Mutations in a minibinder designed against an HTH marR-type domain-containing protein

Target sequence: MQAYAAEALRLSQVFADRHGLHSTDLAALLAVMQADRSGEPLTPGLLGRQLGLSSGATTAVVDRLERADHVRRSRDARDRRRVTLHHGAAAEQVGSAFFGPLGERMDEMLGGYDAAELAAARRFLGDATEMVRAYRESVSP

Starting binder sequence: MSPEEREQLENLIRYVAPKALKEYLADLEAAGGDPEAEKEALLASVDRVYSYVQKGLLALGFSVSPENVASVARQANEIVEAGLEEARQ

Co-folded model of the target and the binder:
């Protein structure tokens, strides 16, 4: 799993370089996209905490991403004082360019496994994910 | 975390933070007080810290999860900010 994590990081760095994104930009964009799609969009304050950035640095990163149309600010419908962050049109295009070809290669790789092997792998990955999540929560403040 | 692992992380931060601070001060000097250039210097500093931390954690065999990278980067950034305030006195 460490070898896979190392390759995933290298891929994300290549992707960021290819699309003119800094490491902080990619981290921020992924956090915003995940939260936006889950229906629980981030505020700038929450984003800053997730990235380990000061409020000033967070604002600067969000401004840079907004100028590139990767992120947009919106006012919360229930509380107009609350600003939420959403992925922009450029992020959707960049995501399709990245995940589309990766998904095709994933499908090809998966074609080399039978249904029993895939079921076992899915169960293992689910179990491993839950084990790590539970441990992280048990050691969190 | 073992005492050895803790020492390795502390050494990483002690390497990253001074290096980033030196580069940040150089960028601020080059900015000459221009507000937009200073904003770019800030962005470059946080980008460098994030990159150095990711590479360092990977090289040391530590987790490169977003949470761990953010935790270590926050510590390094706090040292950079403190160093900047001291240099301006």

All structures and binding effects described here are computed, and however plausible they seem, none has been measured.

1. The first round introduces S63D, in the binder's loop between helices 2 and 3, and A76V, in helix 3. Neither original residue has a steady contact with the target. The pair is predicted to be helpful, and this design becomes the template, the best so far and the basis for further mutations. D63 only grazes target Q2, and V76 makes no steady contact. Elsewhere, binder Q54 gains a hydrogen bond to target S23, and binder V64 now packs against target A5. The benefit may therefore be indirect, and it cannot be assigned to either mutation.

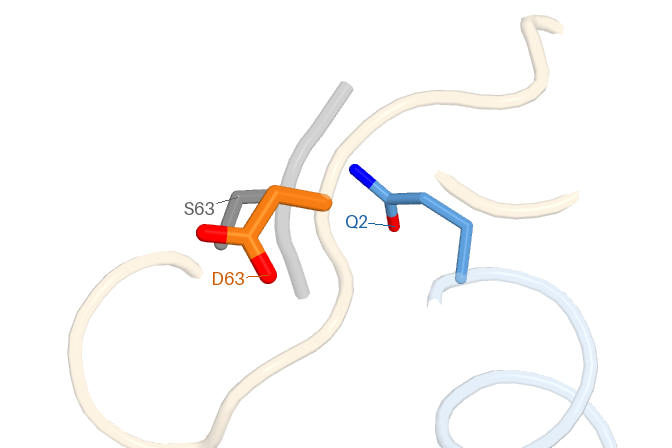
S63D beside target Q2, with the old side chain in gray, the new one in orange and target residues in blue. Only one of the repeated predictions is pictured each time, with dashes for its possible hydrogen bonds; some don't hold up in repeat predictions, and the text doesn't count them.

2. L42W, L43W and L58D replace three leucines of helix 2. In the template, L42 rests on target A57, L43 on target A60, V61 and R64, and L58 on target A6, L9 and R10. Predicted affinity falls sharply, and no reliable bound arrangement emerges. Two tryptophans may be too bulky for a closely fitting helix surface, while aspartate brings a charge to a largely nonpolar contact.

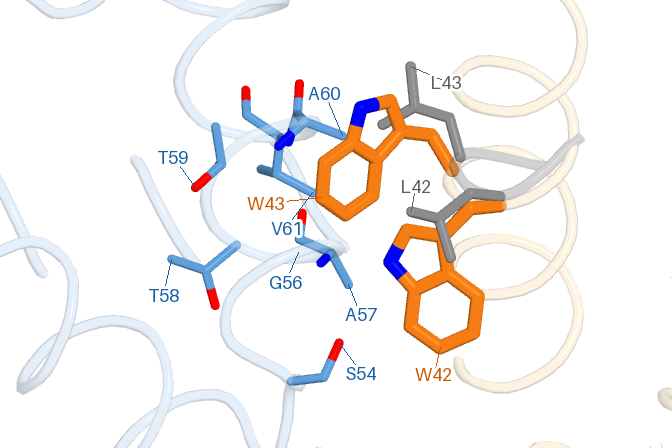
L43W and L42W laid onto the template's pose, near target G56, A57, A60 and V61.

3. Q54W is paired with D63T. Binder Q54, in helix 2, lies against target L9 and hydrogen-bonds to target Q13 and S23, whereas binder D63 just brushes target Q2. The combination is expected to reduce affinity greatly. W54 packs on target L9 and R10 without either hydrogen bond, and T63 remains marginal. Binder V46 gains target T24, but binder L58 loses target A6 and L9, and binder V64 loses target A5. The large indole ring probably displaces its neighbors from this patch.

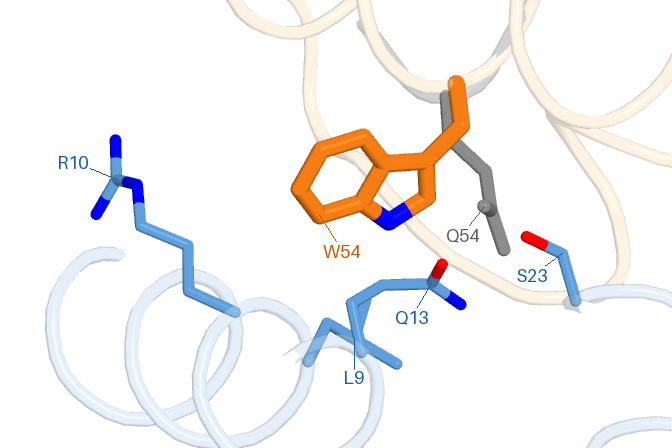
Q54W among target L9, R10, Q13 and S23.

4. This round combines K39V, Q54R and L58F, all in helix 2. K39 packs on target A60 and forms a salt bridge with target D63, although it also lies near the like charge of target R67. Q54 and L58 share target L9. The set is predicted to be very harmful, and the binder cannot be placed with confidence. Valine cannot keep the salt bridge, arginine may be repelled by target R10, and phenylalanine may fit the leucine's site poorly, but these effects cannot be separated.

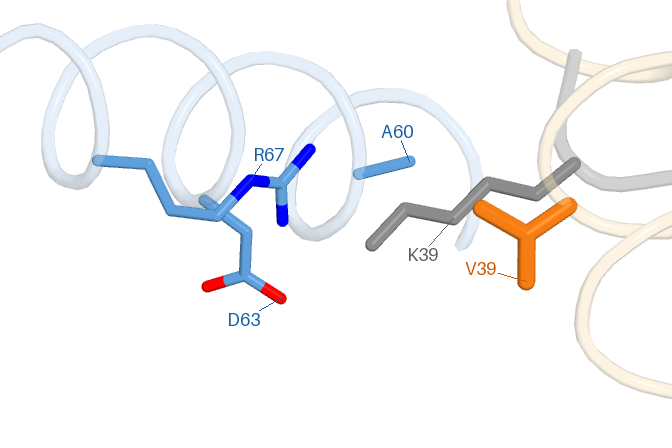
K39V with target A60, D63 and R67.

5. L58A and V64T alter adjoining contacts: binder L58 covers target A6, L9 and R10, and the loop residue V64 covers target A5, A6 and L9. A large drop in predicted affinity follows. Both new residues retain only a glancing contact with target L9, although binder V46 picks up target T24. Alanine is probably too short, and threonine perhaps too polar, to keep this hydrophobic patch buried.

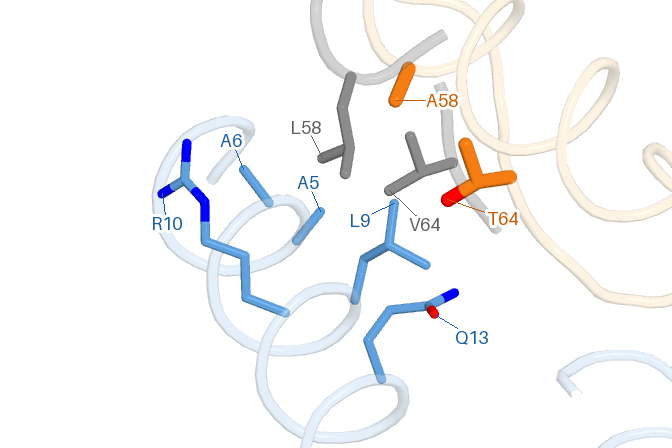
L58A and V64T facing target A5, A6, L9, R10 and Q13.

6. Next come L43D in helix 2 and A70N in helix 3. Binder L43 sits against target A60, V61 and R64, and binder A70 against target L51. Together the mutations are expected to reduce affinity severely, and the modelled complex is too uncertain to yield contacts. Both put polar groups against nonpolar surfaces, where the cost of shedding water probably outweighs any attraction between the aspartate and target R64.

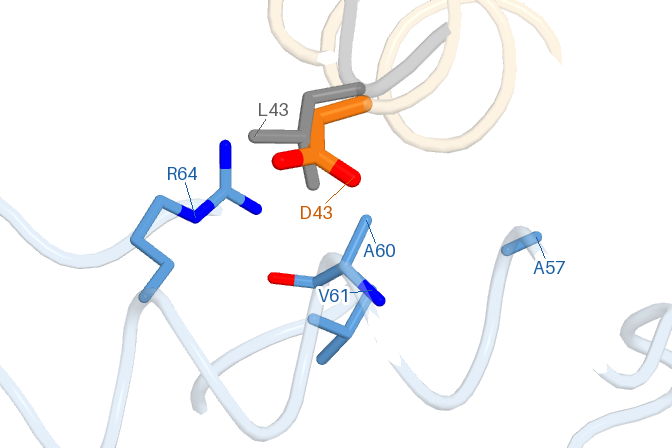
L43D laid onto the template's pose, with target A57, A60, V61 and R64.

7. S45N, at a helix 2 position without steady target contact, accompanies L58A, which replaces the leucine lying over target A6, L9 and R10. Predicted affinity falls steeply. N45 has no steady partner, and A58 scarcely reaches target L9. Binder V64, though unchanged, loses target A5 and L9, and binder Q54 loses its bond to target S23, while binder V46 gains target T24. Read with round 5, this suggests that L58 also holds its neighbors in place, although L58A is never tested alone.

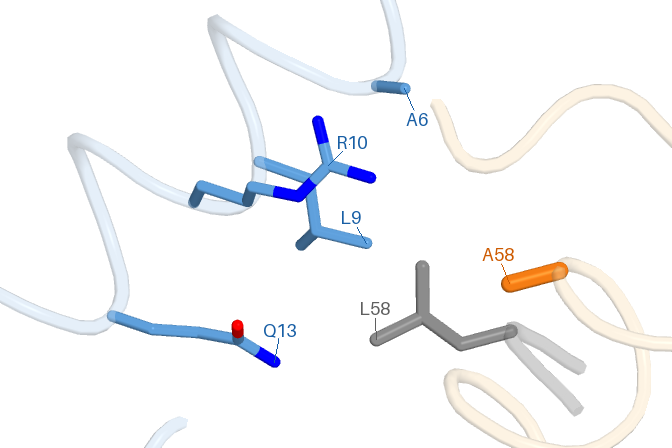
L58A opposite target A6, L9, R10 and Q13.

8. The mutations here are L42Y, D63T and V64W. In the template, binder L42 contacts target A57, binder D63 skims target Q2, and binder V64 fits against target A5, A6 and L9. The trio is predicted to be strongly harmful, and no dependable binding mode is found. Target alanines allow a close approach, so aromatic rings at binder positions 42 and 64 may hold the two proteins apart.

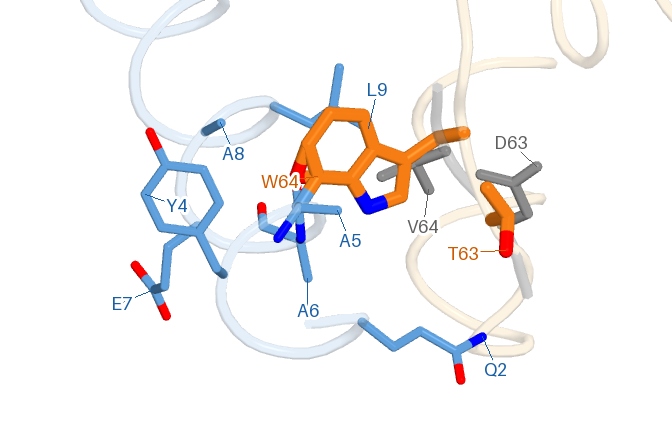
V64W and D63T beside the target stretch that includes Q2, A5, A6 and L9.

9. K39E, Q54L and L58A act on both ends of helix 2. K39 pairs with target D63, Q54 hydrogen-bonds to target Q13 and S23, and L58 packs around target L9. Predicted affinity is far below the template's, with the binder's position left unresolved. Glutamate would turn a salt bridge into a repulsion and leucine cannot make the glutamine's bonds, but L58A, present in two earlier setbacks, might be enough to explain the loss.

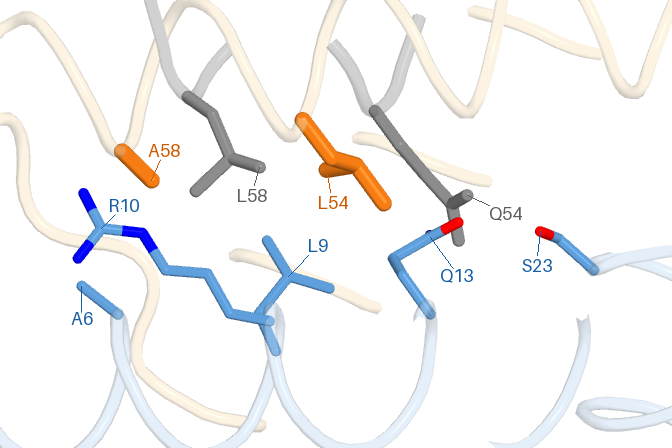
L58A and Q54L with target A6, L9, R10, Q13 and S23.

10. L43Y is combined with Y50I. Binder L43 contacts target A60, V61 and R64. Binder Y50, midway along helix 2, lies across target S23, T24 and A27 and hydrogen-bonds to the backbone of target L51. These mutations are expected to lower affinity substantially, and they give no trustworthy complex. Tyrosine may crowd the leucine's site, and the short, branched isoleucine may suit position 50 poorly.

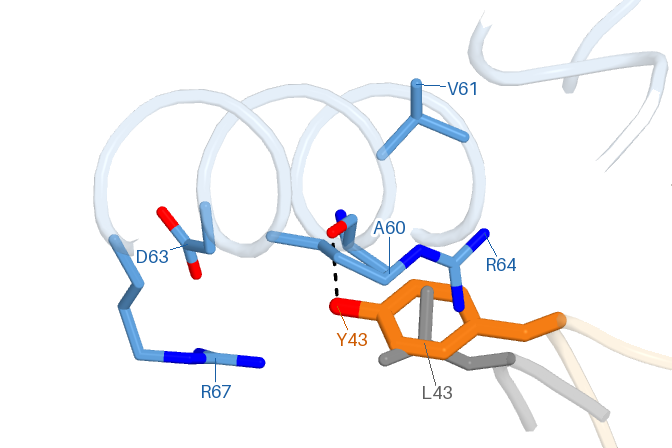
L43Y near target A60, V61, D63, R64 and R67.

11. E40M, D47N and Y50D all fall in helix 2. E40 hardly reaches target R67, and Y50 covers target S23, T24 and A27. D47 packs on target H22, hydrogen-bonds to target T24 and forms a salt bridge with target R64. The result is a severe fall in predicted affinity, with no well-defined placement of the binder. Asparagine lacks the charge for that bridge, and aspartate at position 50 offers little packing surface, so the center of the interface probably suffers twice.

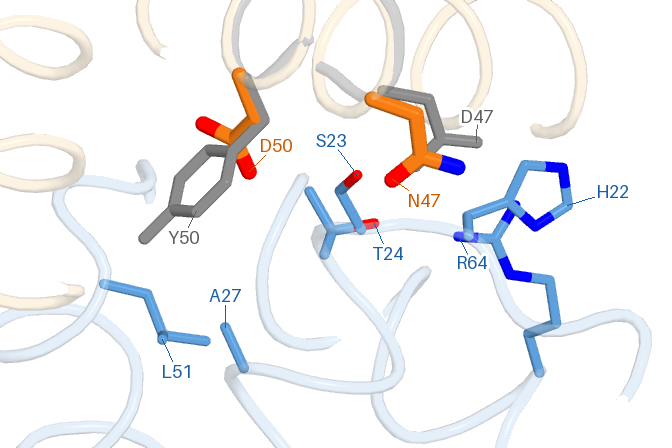
Y50D and D47N laid onto the template's pose, near target H22, S23, T24, A27 and R64.

12. This round tests D47H, Y50W and N77K. Binder D47 engages target H22, T24 and R64, Y50 lies over target S23, T24 and A27, and N77, in helix 3, hydrogen-bonds to the backbone of target G52. The changes are predicted to be highly harmful, and how this variant would dock is unclear. Loss of the negative charge at position 47 is a plausible cause, as are the added bulk at 50 and the altered reach at 77.

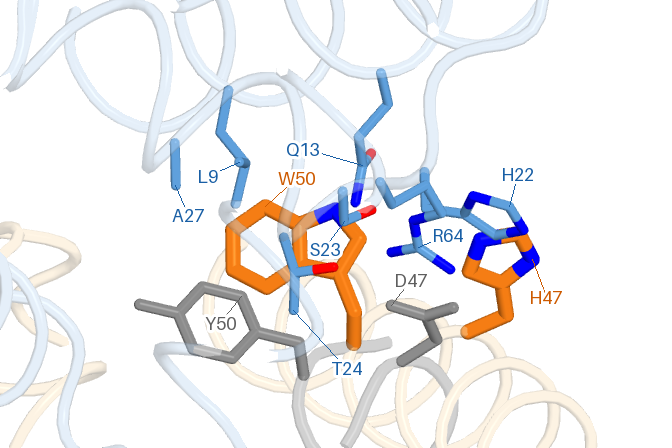
Y50W and D47H laid onto the template's pose, with target H22, S23, T24, A27 and R64.

13. L43Y returns, now with F62A. Binder L43 rests on target A60, V61 and R64, while F62, in the loop, only grazes target Q2. Predicted affinity drops markedly. Y43 keeps the leucine's partners, adds target H22, and hydrogen-bonds to target D25 and R64, and the backbone of A62 bonds to target Q2. Binder D47 gains bonds to the backbone of target S23 and T24 but loses its salt bridge with target R64, which pairs with binder E40 instead. The new contacts may not repay the disruption of that bridge, or removing F62 may loosen the binder's own loop.

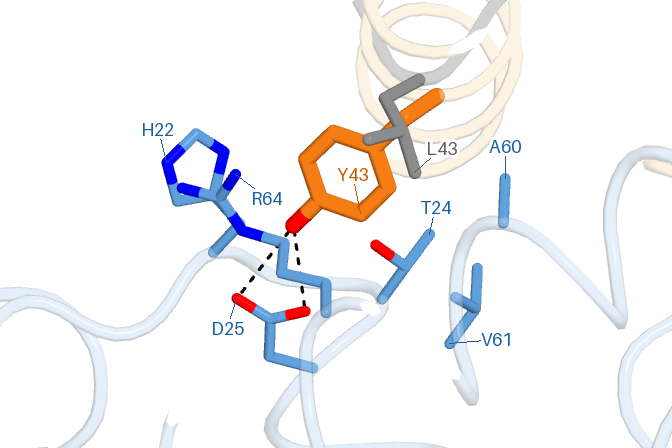
L43Y among target H22, T24, D25, A60, V61 and R64.

14. A20V, Y50M and A73V place one mutation in each helix. A20 has no steady target contact, Y50 spans target S23, T24 and A27 and bonds to the backbone of target L51, and A73 lightly touches target L51 and G52. The set is expected to enhance affinity, and it becomes the new template. V20 still has no steady contact, M50 packs only on target S23, and V73 settles against target G52. Binder V46 gains target T24, while binder Q54 loses its bond to target S23. Valine may fill the space beside the glycine better, and flexible methionine may let helix 2 seat differently, but the contacts do not fully explain the gain.

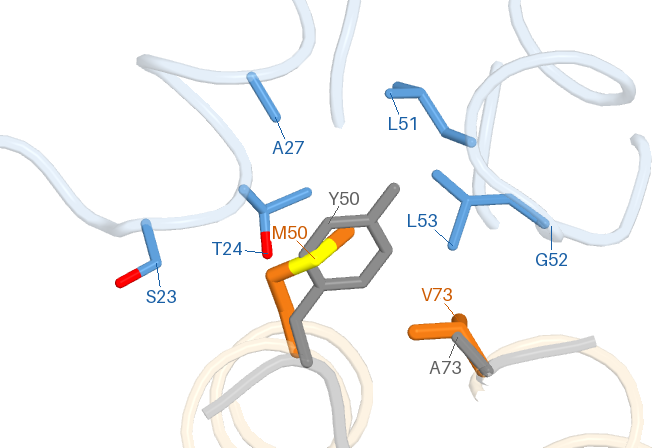
Y50M and A73V with target S23, T24, A27, L51, G52 and L53.

15. L43M and K55H are made in helix 2 of the new template, where L43 contacts target A60, V61 and R64 and K55 just reaches target Q13. Predicted affinity falls, though less than in the earlier losses. M43 keeps target A60 and V61 but not R64, and H55 stays peripheral. Binder K39 loses both target A60 and its salt bridge with target D63, and a backbone bond from binder F62 to target Q2 disappears. Leucine's branched shape may seat this end of the helix better than methionine does.

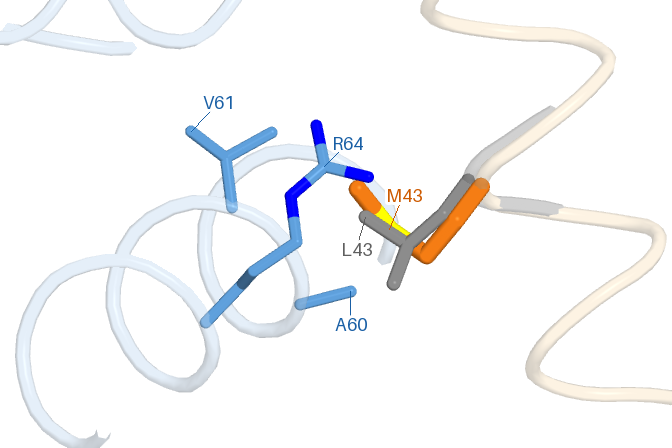
L43M against target A60, V61 and R64.

16. K39P and D47L replace two charged binder residues. K39 forms a salt bridge with target D63, and D47 forms one with target R64 while hydrogen-bonding to target H22 and T24. The pair is predicted to be severely harmful, and no convincing bound structure results. Neither new side chain can make these polar interactions, and proline may also distort helix 2.

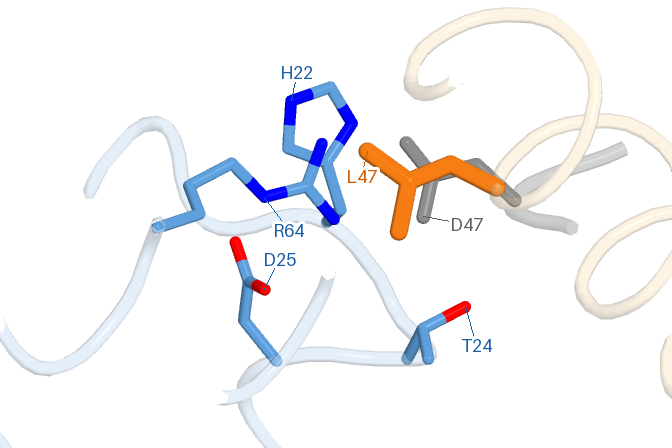
D47L laid onto the template's pose, with target H22, T24, D25 and R64.

17. K39Q, V46A and D47W change the same two salt-bridging residues, partners of target D63 and R64, along with the valine that packs on target T24 and L53. A large reduction in affinity is expected. Q39 hydrogen-bonds to target D63, A46 offers only a backbone bond to target T24, and W47 lies against target H22 and R64. Binder L42 gains target G56 and binder M50 gains target T24, while binder F62 loses its bond to target Q2. The added packing seems a poor substitute for two charge pairs and the valine's hydrophobic contact.

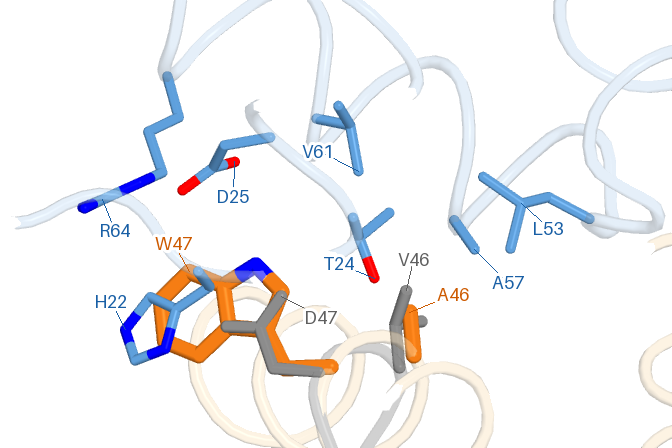
D47W and V46A near target H22, T24, L53 and R64.

18. Q54L, V64A and A70G involve helix 2, the loop and helix 3, respectively. Q54 packs on target L9 and bonds to target Q13, V64 covers target A5, A6 and L9, and A70 meets target L51. These mutations are predicted to be harmful. L54 keeps target L9 without the hydrogen bond, A64 barely reaches that leucine, and G70 only skims target Q50, L51 and G52. Binder M50 gains target T24, and binder F62 loses its bond to target Q2. Several small losses of fit probably add up.

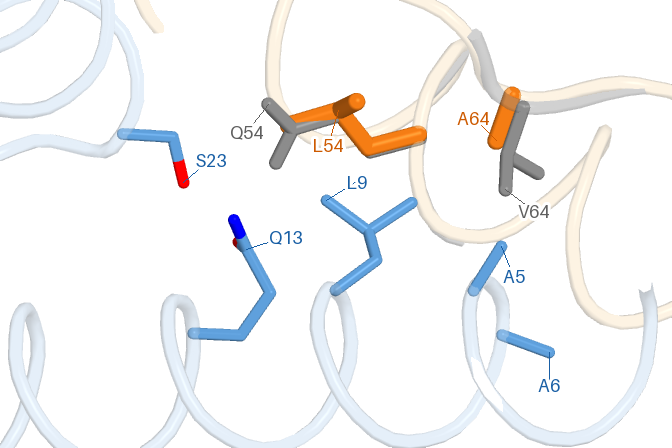
Q54L and V64A with target A5, A6, L9, Q13 and S23.

The best design overall is the template from round 14, which carries A20V, Y50M, S63D, A73V and A76V. Its interface is modelled with confidence, and its predicted affinity is far above that of the starting design.

Final binder sequence: MSPEEREQLENLIRYVAPKVLKEYLADLEAAGGDPEAEKEALLASVDRVMSYVQKGLLALGFDVSPENVASVVRQVNEIVEAGLEEARQ

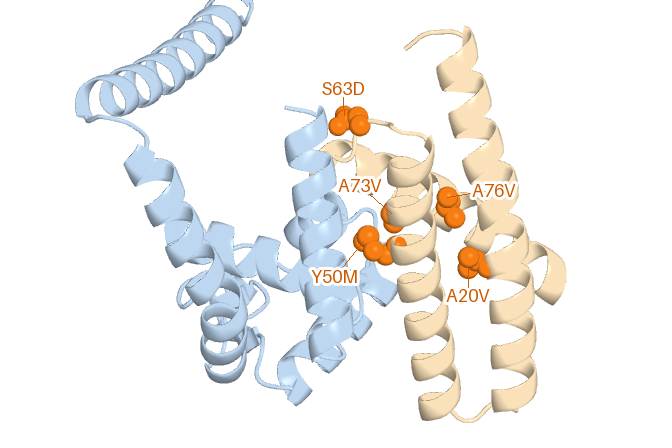
The final complex, with the target in pale blue, the binder in pale orange and the side chains that differ from the start as orange spheres.

Because every round combines mutations, the preferences of single positions are inferences. The predictions favor an interface carried by binder helix 2, with medium-sized aliphatic residues on the target's nonpolar surfaces: L42 and L43 against target A57, A60 and V61, and V46 against target T24 and L53. Binder L58, joined by V64 from the loop, covers the patch around target A6 and L9. Among these sit complementary polar residues, with binder K39 facing target D63, binder D47 engaging target H22, T24 and R64, and binder Q54 bonding to target Q13. Position 50 accepts tyrosine or methionine. On helix 3, the favored design has compact A70 and V73 against target L51 and G52, with R74 and N77 bonding to the nearby target backbone.

The predictions disfavor aromatic bulk at binder positions 42, 43, 54 and 64, smaller or more polar residues at 58, 64 and 70, and removal of the charges at 39 and 47. They also caution against adding contacts at the expense of the salt bridges or the close hydrophobic fit.